# Antibody Fv mutations against a fungal protein translocase subunit

The binder covers a stretch of helix, the face of several strands and a loop residue on its target, a protein translocase subunit from Fungi incertae sedis. The sequence may represent only one domain. Nothing here is measured in the lab: the structures are computed, and each effect is judged from a prediction of the interface.

Target sequence: MDTFLKECREFIIPEIMDAVLHTDSETLHEWCSEATYNVLTAGFQDQVAQGLVSDCKILELRNLDLVSAKVLENDIPVLIISFNTQEITVFRNRLTREVVYGKEDAIEEVTYACVMTITPENLSNPLTRGVRVMDMAKHNSRAYI

Starting Fv: VH: QVQLVQSGAEVKKPGASVKVSCKASGYEFKVYLIHWVRQAPGQGLEYMGWIYPLNGDTNYAQKFQGRVTMTRDTSISTVYMEVRRLRSDDTAVYYCATSFLHLDVWGQGTLVTVSS VL: DIVMTQSPSSLSASVGDRVTITCRASQNVNNELHWYQHEPGKAPKLLIYAAKLLQGGVTSRFSGSGSGTDFTLTISTLQPEDFATYYCLQSFGSTGTFGGGTKVDIK

This is the structural model for those sequences.
């Protein structure tokens, strides 16, 4: 369990968060269930169509903990990980580089819950090694300074 | 089966308080927000606020700041929403709801009637 | 709080009609806009989430479009069960906000 949490903190969560920030649909498709993939990528095409580019930043990832570990009726393990980030949300016009949305100096504390499972179908994937993200929920706890 | 079950209807006088409960089952209660929404007779849906059960964090719509308090008891997978200093225009059906990114599982609603 | 302006507030339509309902946000909400169907005495039913994604079990007659500030719900071929009130909800802000609602009545 400690090894899995270390993997989450150092690799799994950063990989997914970087894919969201860089509009990397291919990586998200490898990690996520169809439903989660659809939610996370829903805005990518529209961002491109509006001429926007993400300049969002994750400044810190903290308090990564295991909230729940259980086995479902079909012997599928379900793991729920919680963590906090400090984030800046900024979208810029691709051409002018002007901020269209967000504030460059507004740090927000965000709380996440990530629901994971390990599936036999995904065991051969060299990136995920059986791990699949079934859901990722978030909310802003409060503006940070 | 994901379920939210709310406490029963209440009748209150102006100036009183009401506390509505919402019990969750069938999912990982602690890591999903519980939202509260109301609808007064003949009116639209009105968003009130949310609570994050894991740590008890809350956030309230501006209209309800100072009059609404949300709490939880994780040992029984239950959240509570309290409205203080009730007025006649607080008469409404109150709903709790939970979802990953949107409100897709709802309680059955609790009618609160405020009358003299 | 982010203000959602929904229009029209009501409309009359016949079975088979194409119906469009719009919401405008007071600020950019990206794709965090959701559409609900509501009948009096029942809990709201989610139709469309993240602006354009169809909720499981919802008929494909419903579709959503838009991003940023301007959003549209479309019912391609209105059916008898579609006469209800429709709401948009933004989840981008620190708290959500519903639009004022659109009542769809039978002509």
């Amino acid at each position: 369990m400690d090894t899995f949490l270390k993997e989450c903190r150092e690799f799994i969560i950063p990989e997914i968060m970087d894919a969201v920030l860089h509009t990397d649909s291919e990586t998200l498709h490898e990690w996520c269930s169809e439903a989660t993939y659809n939610v996370l990528t829903a805005g990518f095409q529209d961002q491109v169509a509006q001429g926007l580019v993400s300049d969002c930043k994750i400044l810190e990832l903290r308090n990564l903990d295991l909230v729940s570990a259980k086995v479902l009726e079909n012997d599928i393990p379900v793991l729920i990980i919680s963590f906090n980030t400090q984030e800046i949300t900024v979208f810029r016009n691709r051409l002018t580089r002007e901020v269209v949305y967000g504030k460059e100096d507004a740090i927000e504390e965000v709380t996440y819950a990530c629901v994971m499972t390990i599936t036999p179908e995904n065991l051969s994937n060299p990136l995920t090694r059986g791990v699949r993200v079934m859901d990722m929920a978030k909310h802003n706890s409060r503006a940070y300074i | 089966q994901v379920q939210l079950v709310q406490s029963g209807a209440e009748v209150k006088k102006p100036g009183a308080s009401v506390k509505v409960s919402c019990k969750a089952s069938g999912y990982e209660f602690k890591v999903y927000l519980i939202h509260w929404v109301r609808q007064a007779p003949g009116q639209g849906l009105e968003y009130m606020g949310w609570i994050y059960p894991l740590n008890g964090d809350t956030n309230y719509a501006q209209k309800f700041q100072g009059r609404v308090t949300m709490t939880r008891d994780t040992s029984i997978s239950t959240v509570y929403m309290e409205v203080r200093r009730l007025r006649s225009d607080d008469t409404a059906v109150y709903y709790c709801a939970t979802s990953f990114l949107h409100l897709d599982v709802w309680g059955q609603g609790t009618l609160v009637t405020v009358s003299s | 709080d982010i203000v959602m302006t929904q229009s029209p507030s009501s409309l009359s339509a016949s079975v088979g009609d194409r119906v469009t309902i719009t919401c405008r946000a007071s600020q950019n909400v990206n794709n965090e806009l959701h559409w609900y169907q509501h009948e009096p005495g029942k809990a709201p039913k989610l139709l469309i989430y993240a602006a354009k994604l169809l909720q499981g079990g919802v008929t494909s007659r419903f579709s959503g479009s838009g991003s940023g500030t301007d959003f549209t719900l479309t019912i391609s071929t209105l059916q008898p069960e579609d006469f209800a009130t429709y709401y948009c909800l933004q989840s981008f802000g620190s708290t959500g906000t519903f639009g004022g609602g659109t009542k769809v009545d039978i002509k």

Binder residues are marked HC (heavy chain) or LC (light chain) and numbered sequentially along each chain. Unmarked residues belong to the target. Each candidate is built on and compared with the current lead, initially the starting Fv.

## HC L33E

HC L33, in CDR-H1, packs against target H139. Glutamate here is predicted to improve binding greatly, and the candidate becomes the current lead. HC E33 keeps the packing and adds a hydrogen bond to H139, while LC N28 loses Y101 and LC N31 loses its packing on G43. The likely benefit is that a carboxylate can engage the histidine's polar ring, as leucine cannot.

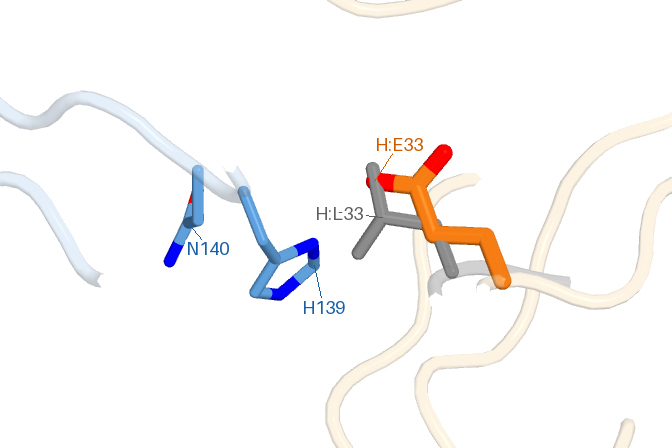
HC L33E beside target H139 and N140, with the old side chain gray, the new one orange and target residues blue. Each close-up shows one of several predicted models, with close polar atoms joined by dashes; the description keeps to bonds found in a majority of the models.

## HC V31H and HC Y52D

HC V31 sits against V67, I80 and A113, and HC Y52, in CDR-H2, lies on T111 and H139. Predicted binding is sharply reduced, and the pair is dropped. No reliable pose emerges. Histidine may fit the hydrophobic patch poorly and aspartate may be too short to replace a ring, but their effects cannot be separated.

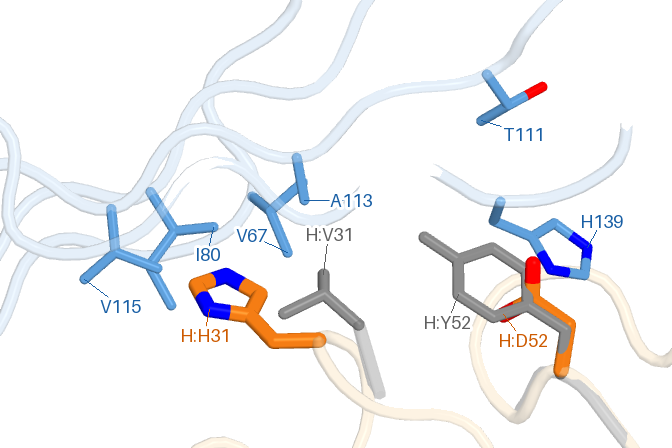
HC V31H and HC Y52D overlaid on the earlier pose, near target V67, I80, T111, A113, V115 and H139.

## HC Y32L and LC A50V

HC Y32 hydrogen-bonds to D135 and packs on it and A137, while LC A50 grazes A42. The combination is predicted to impair binding and is not kept. HC L32 has no stable contact, and LC V50 only brushes V39. New packing elsewhere, including HC F100 on V115, does not compensate. Losing the tyrosine's contacts is a plausible cause, though neither mutation is tested alone.

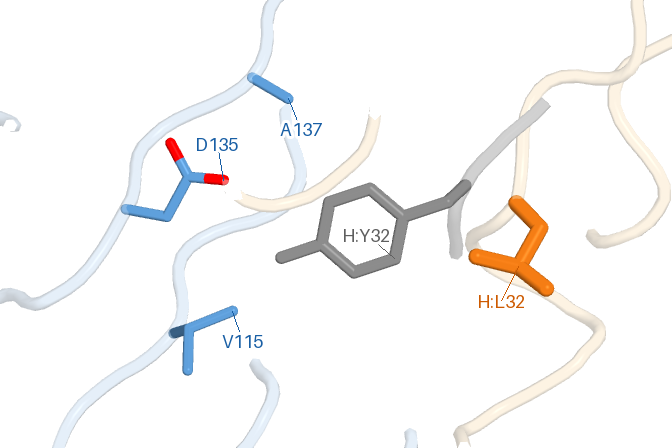
HC Y32L with target V115, D135 and A137.

## HC Y52S

This candidate changes only the tyrosine covering T111 and H139. It is predicted to be highly damaging, so the current lead stands. HC S52 hydrogen-bonds to H139 and packs on it, but misses T111. The pose shifts: HC E33 loses its hydrogen bond, and HC V31 trades V67 and A113 for V115 and a backbone hydrogen bond to H139. The large ring probably helps hold the heavy chain in register.

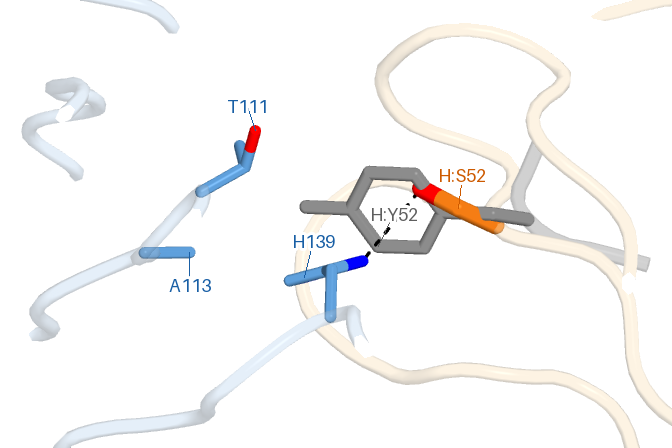
HC Y52S with target T111, A113 and H139.

## HC V31K and LC Y49L

HC V31 occupies the patch formed by V67, I80 and A113, and the framework residue LC Y49 rests on helical V39. Together the mutations are predicted to impair binding severely and are discarded. The model cannot place the Fv with confidence. Burying a lysine charge could be costly, as could shrinking the cover over V39.

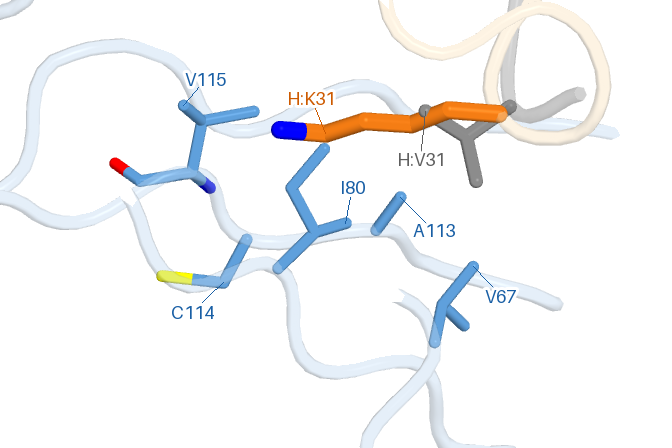
HC V31K overlaid on the earlier pose, near target V67, I80, A113, C114 and V115.

## HC Y52H

Histidine puts a smaller, more polar ring in place of the tyrosine on T111 and H139. Predicted binding is much reduced, and tyrosine stays. With no dependable pose there are no new contacts to read, but an aromatic ring alone appears insufficient.

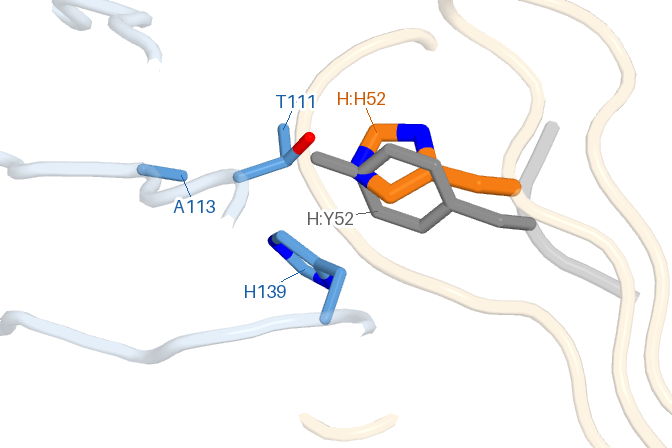
HC Y52H with target T111, A113 and H139.

## LC L33F

LC L33, in CDR-L1, makes no consistent contact with the target. Phenylalanine is predicted to be tolerated, with binding about unchanged, and is not adopted. It makes no consistent contact either, which probably explains the lack of effect.

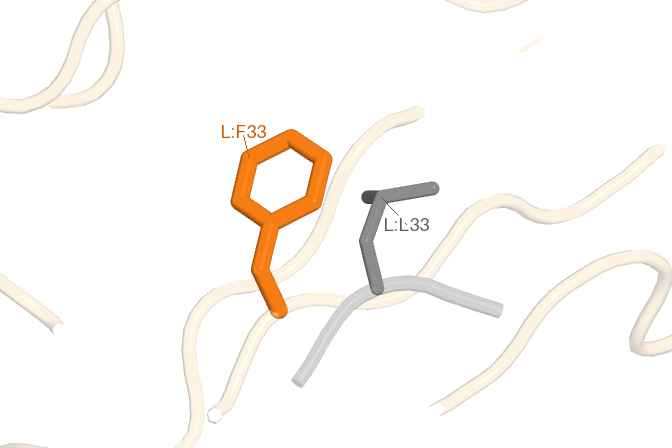
LC L33F, with no target residue close enough to draw.

## HC W50I and HC D57S

Both positions are in CDR-H2, where HC W50 packs on H139 and HC D57 just reaches it. This pair is predicted to be very damaging and is set aside. The resulting pose is too uncertain to interpret. Altering two neighbors of H139 may unsettle that site, but neither mutation can be singled out.

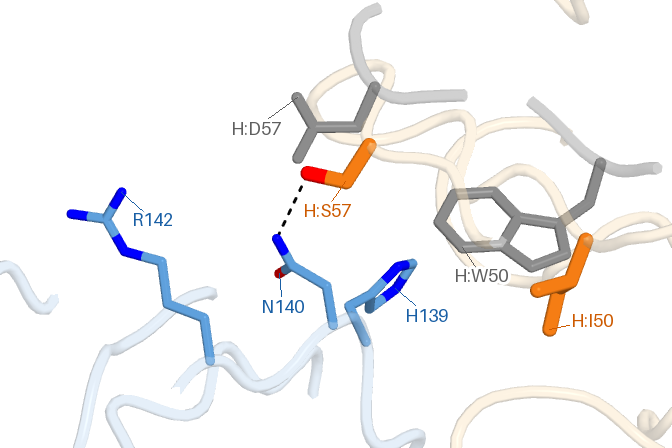
HC W50I and HC D57S with target H139, N140 and R142.

## HC E28M and HC Y52H

HC E28 forms a salt bridge with K70, hydrogen-bonds to S68 and packs on I80, while HC Y52 covers T111 and H139. Predicted binding is greatly reduced, leaving the current lead in place. Again there is no trustworthy pose. HC Y52H does this by itself, so little can be learned about the methionine.

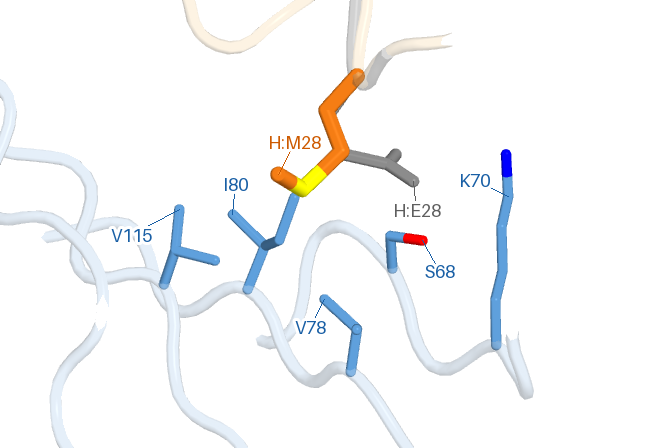
HC E28M overlaid on the earlier pose, near target S68, K70, V78, I80 and V115.

## HC K30R and LC N30L

HC K30 grazes V67, and LC N30 grazes the loop residue Y101. The pair is predicted to be advantageous and becomes the current lead. HC R30 hydrogen-bonds to the V67 backbone, and LC L30 packs on F91. HC E28 gains V67 and HC L101 gains V115 and M134, while the K70 salt bridge and the packing of HC V31 on I80 and HC L54 on V67 are lost. Arginine's reach and leucine's fit against an aromatic ring may both help.

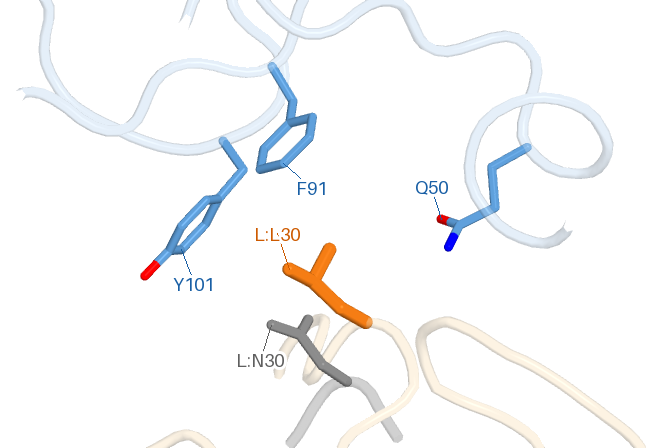
LC N30L with target Q50, F91 and Y101.

## HC Y52Q and LC Y49G

These mutations replace two tyrosines, HC Y52 on T111 and H139 and LC Y49 on V39. They are predicted to impair binding heavily and are not carried forward. HC Q52 packs on and hydrogen-bonds to H139 but misses T111, and LC G49 holds no contact. The K70 salt bridge returns, while HC L101 leaves V115. As with serine, a hydrogen bond seems a poor substitute for the ring, though the glycine may share the cost.

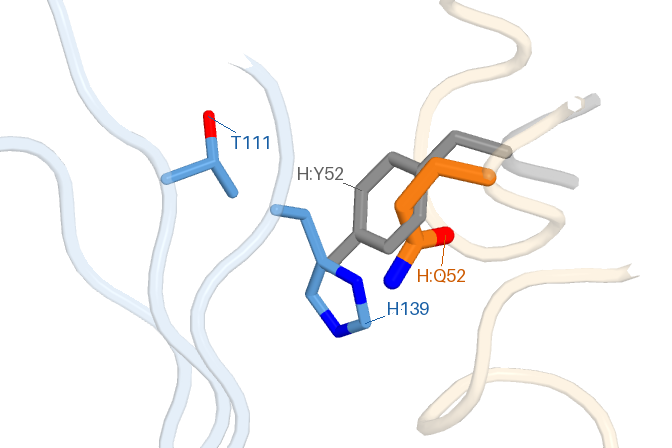
HC Y52Q with target T111 and H139.

## HC R30V and HC L101W

HC R30 bonds to the V67 backbone. HC L101, in CDR-H3, packs on V115, M134 and D135, and its backbone hydrogen-bonds to D135. Predicted binding is far lower, so both residues stay as they were. HC V30 merely brushes V67, HC W101 packs on V39 instead of the strands, and HC H102 loses its hydrogen bond to T36. Tryptophan may be too bulky for the leucine's site, and valine's side chain cannot hydrogen-bond.

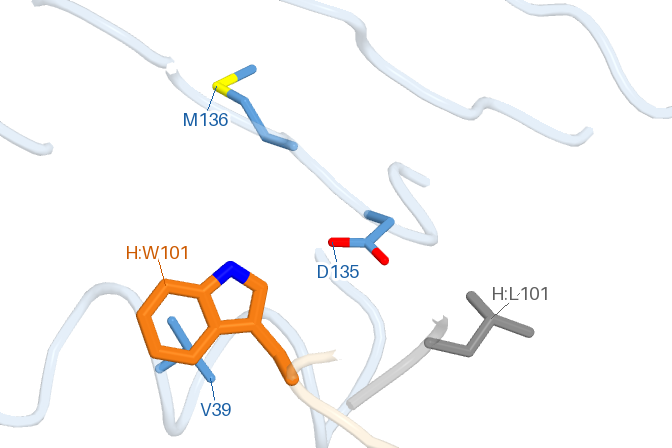
HC L101W, with the old binder overlaid on the new pose, near target V39, D135 and M136.

## HC Y32W and HC H102I

HC Y32 hydrogen-bonds to D135 and packs on A137, while HC H102 hydrogen-bonds to T36 and packs on A35 and V39. The candidate is predicted to be strongly damaging and is dropped. HC W32 packs on V115, D135 and A137 without the hydrogen bond, and HC I102 makes no lasting contact. Added hydrophobic surface apparently cannot replace the two polar anchors.

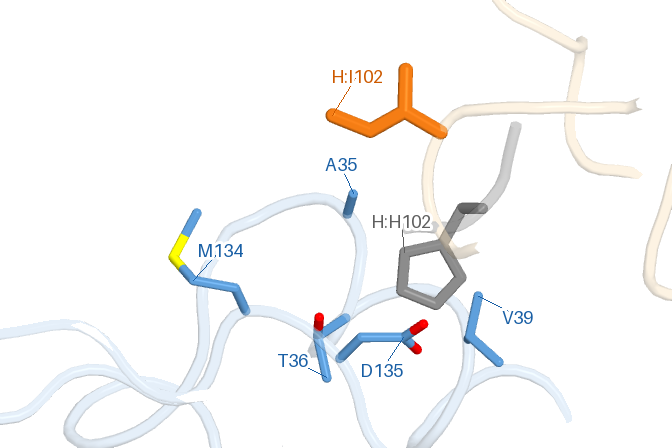
HC H102I with target A35, T36, V39, M134 and D135.

## HC W50K and LC N31W

HC W50 packs on H139, and LC N31 lightly touches A42, G43 and D46. Predicted binding is improved, and the candidate becomes the current lead. HC K50 only skims H139, while LC W31 packs on A42 and G43. HC V31 regains I80, and LC N28 swaps a hydrogen bond to Q50 for packing on Y101. The small helix residues probably leave room for a flat indole, although its contribution is not isolated. Tryptophan at HC 50 appears dispensable in this context.

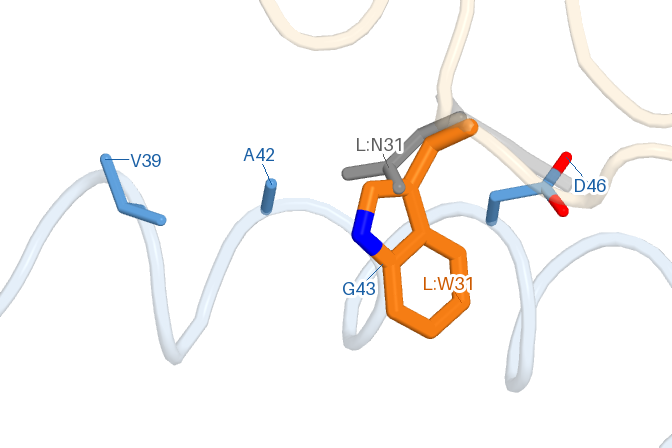
LC N31W with target V39, A42, G43 and D46.

## The final design

The best design carries HC K30R, HC L33E, HC W50K, LC N30L and LC N31W. Its modelled interface is confident, and its predicted binding is far better than that of the starting Fv.

Final Fv: VH: QVQLVQSGAEVKKPGASVKVSCKASGYEFRVYEIHWVRQAPGQGLEYMGKIYPLNGDTNYAQKFQGRVTMTRDTSISTVYMEVRRLRSDDTAVYYCATSFLHLDVWGQGTLVTVSS VL: DIVMTQSPSSLSASVGDRVTITCRASQNVLWELHWYQHEPGKAPKLLIYAAKLLQGGVTSRFSGSGSGTDFTLTISTLQPEDFATYYCLQSFGSTGTFGGGTKVDIK

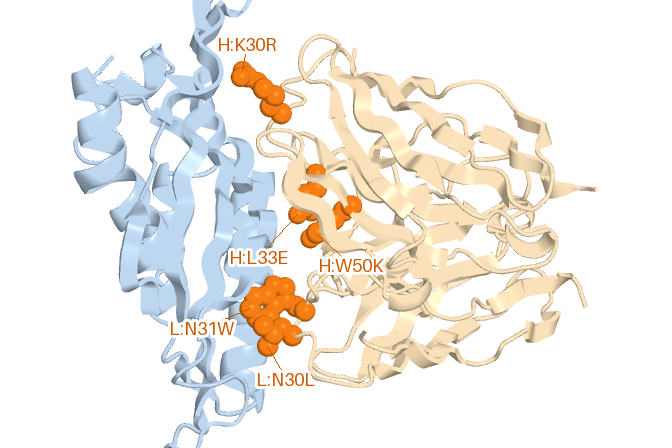
The final complex, with the target pale blue, the binder pale orange and side chains that differ from the start as orange spheres.

## What the predictions favor

The clearest preferences surround target H139: glutamate at HC 33 for a hydrogen bond, and tyrosine at HC 52 to span T111 and H139. Both rest on single mutations.

The remaining preferences come from pairs and are less certain. On the strands, the predictions favor compact hydrophobic residues at HC V31 and HC L101, and hydrogen bonds from HC R30 to the V67 backbone and from HC Y32 to D135. Along the helix, they favor polar HC H102 at T36 and broad rings at LC Y49 and LC W31. Hydrophobic LC L30 suits F91 and Y101.

They argue against smaller polar residues at HC 52 and, more tentatively, against larger polar or charged residues at HC 31, extra bulk at HC 101, trimming LC Y49, and giving up the hydrogen bonds to D135 and T36.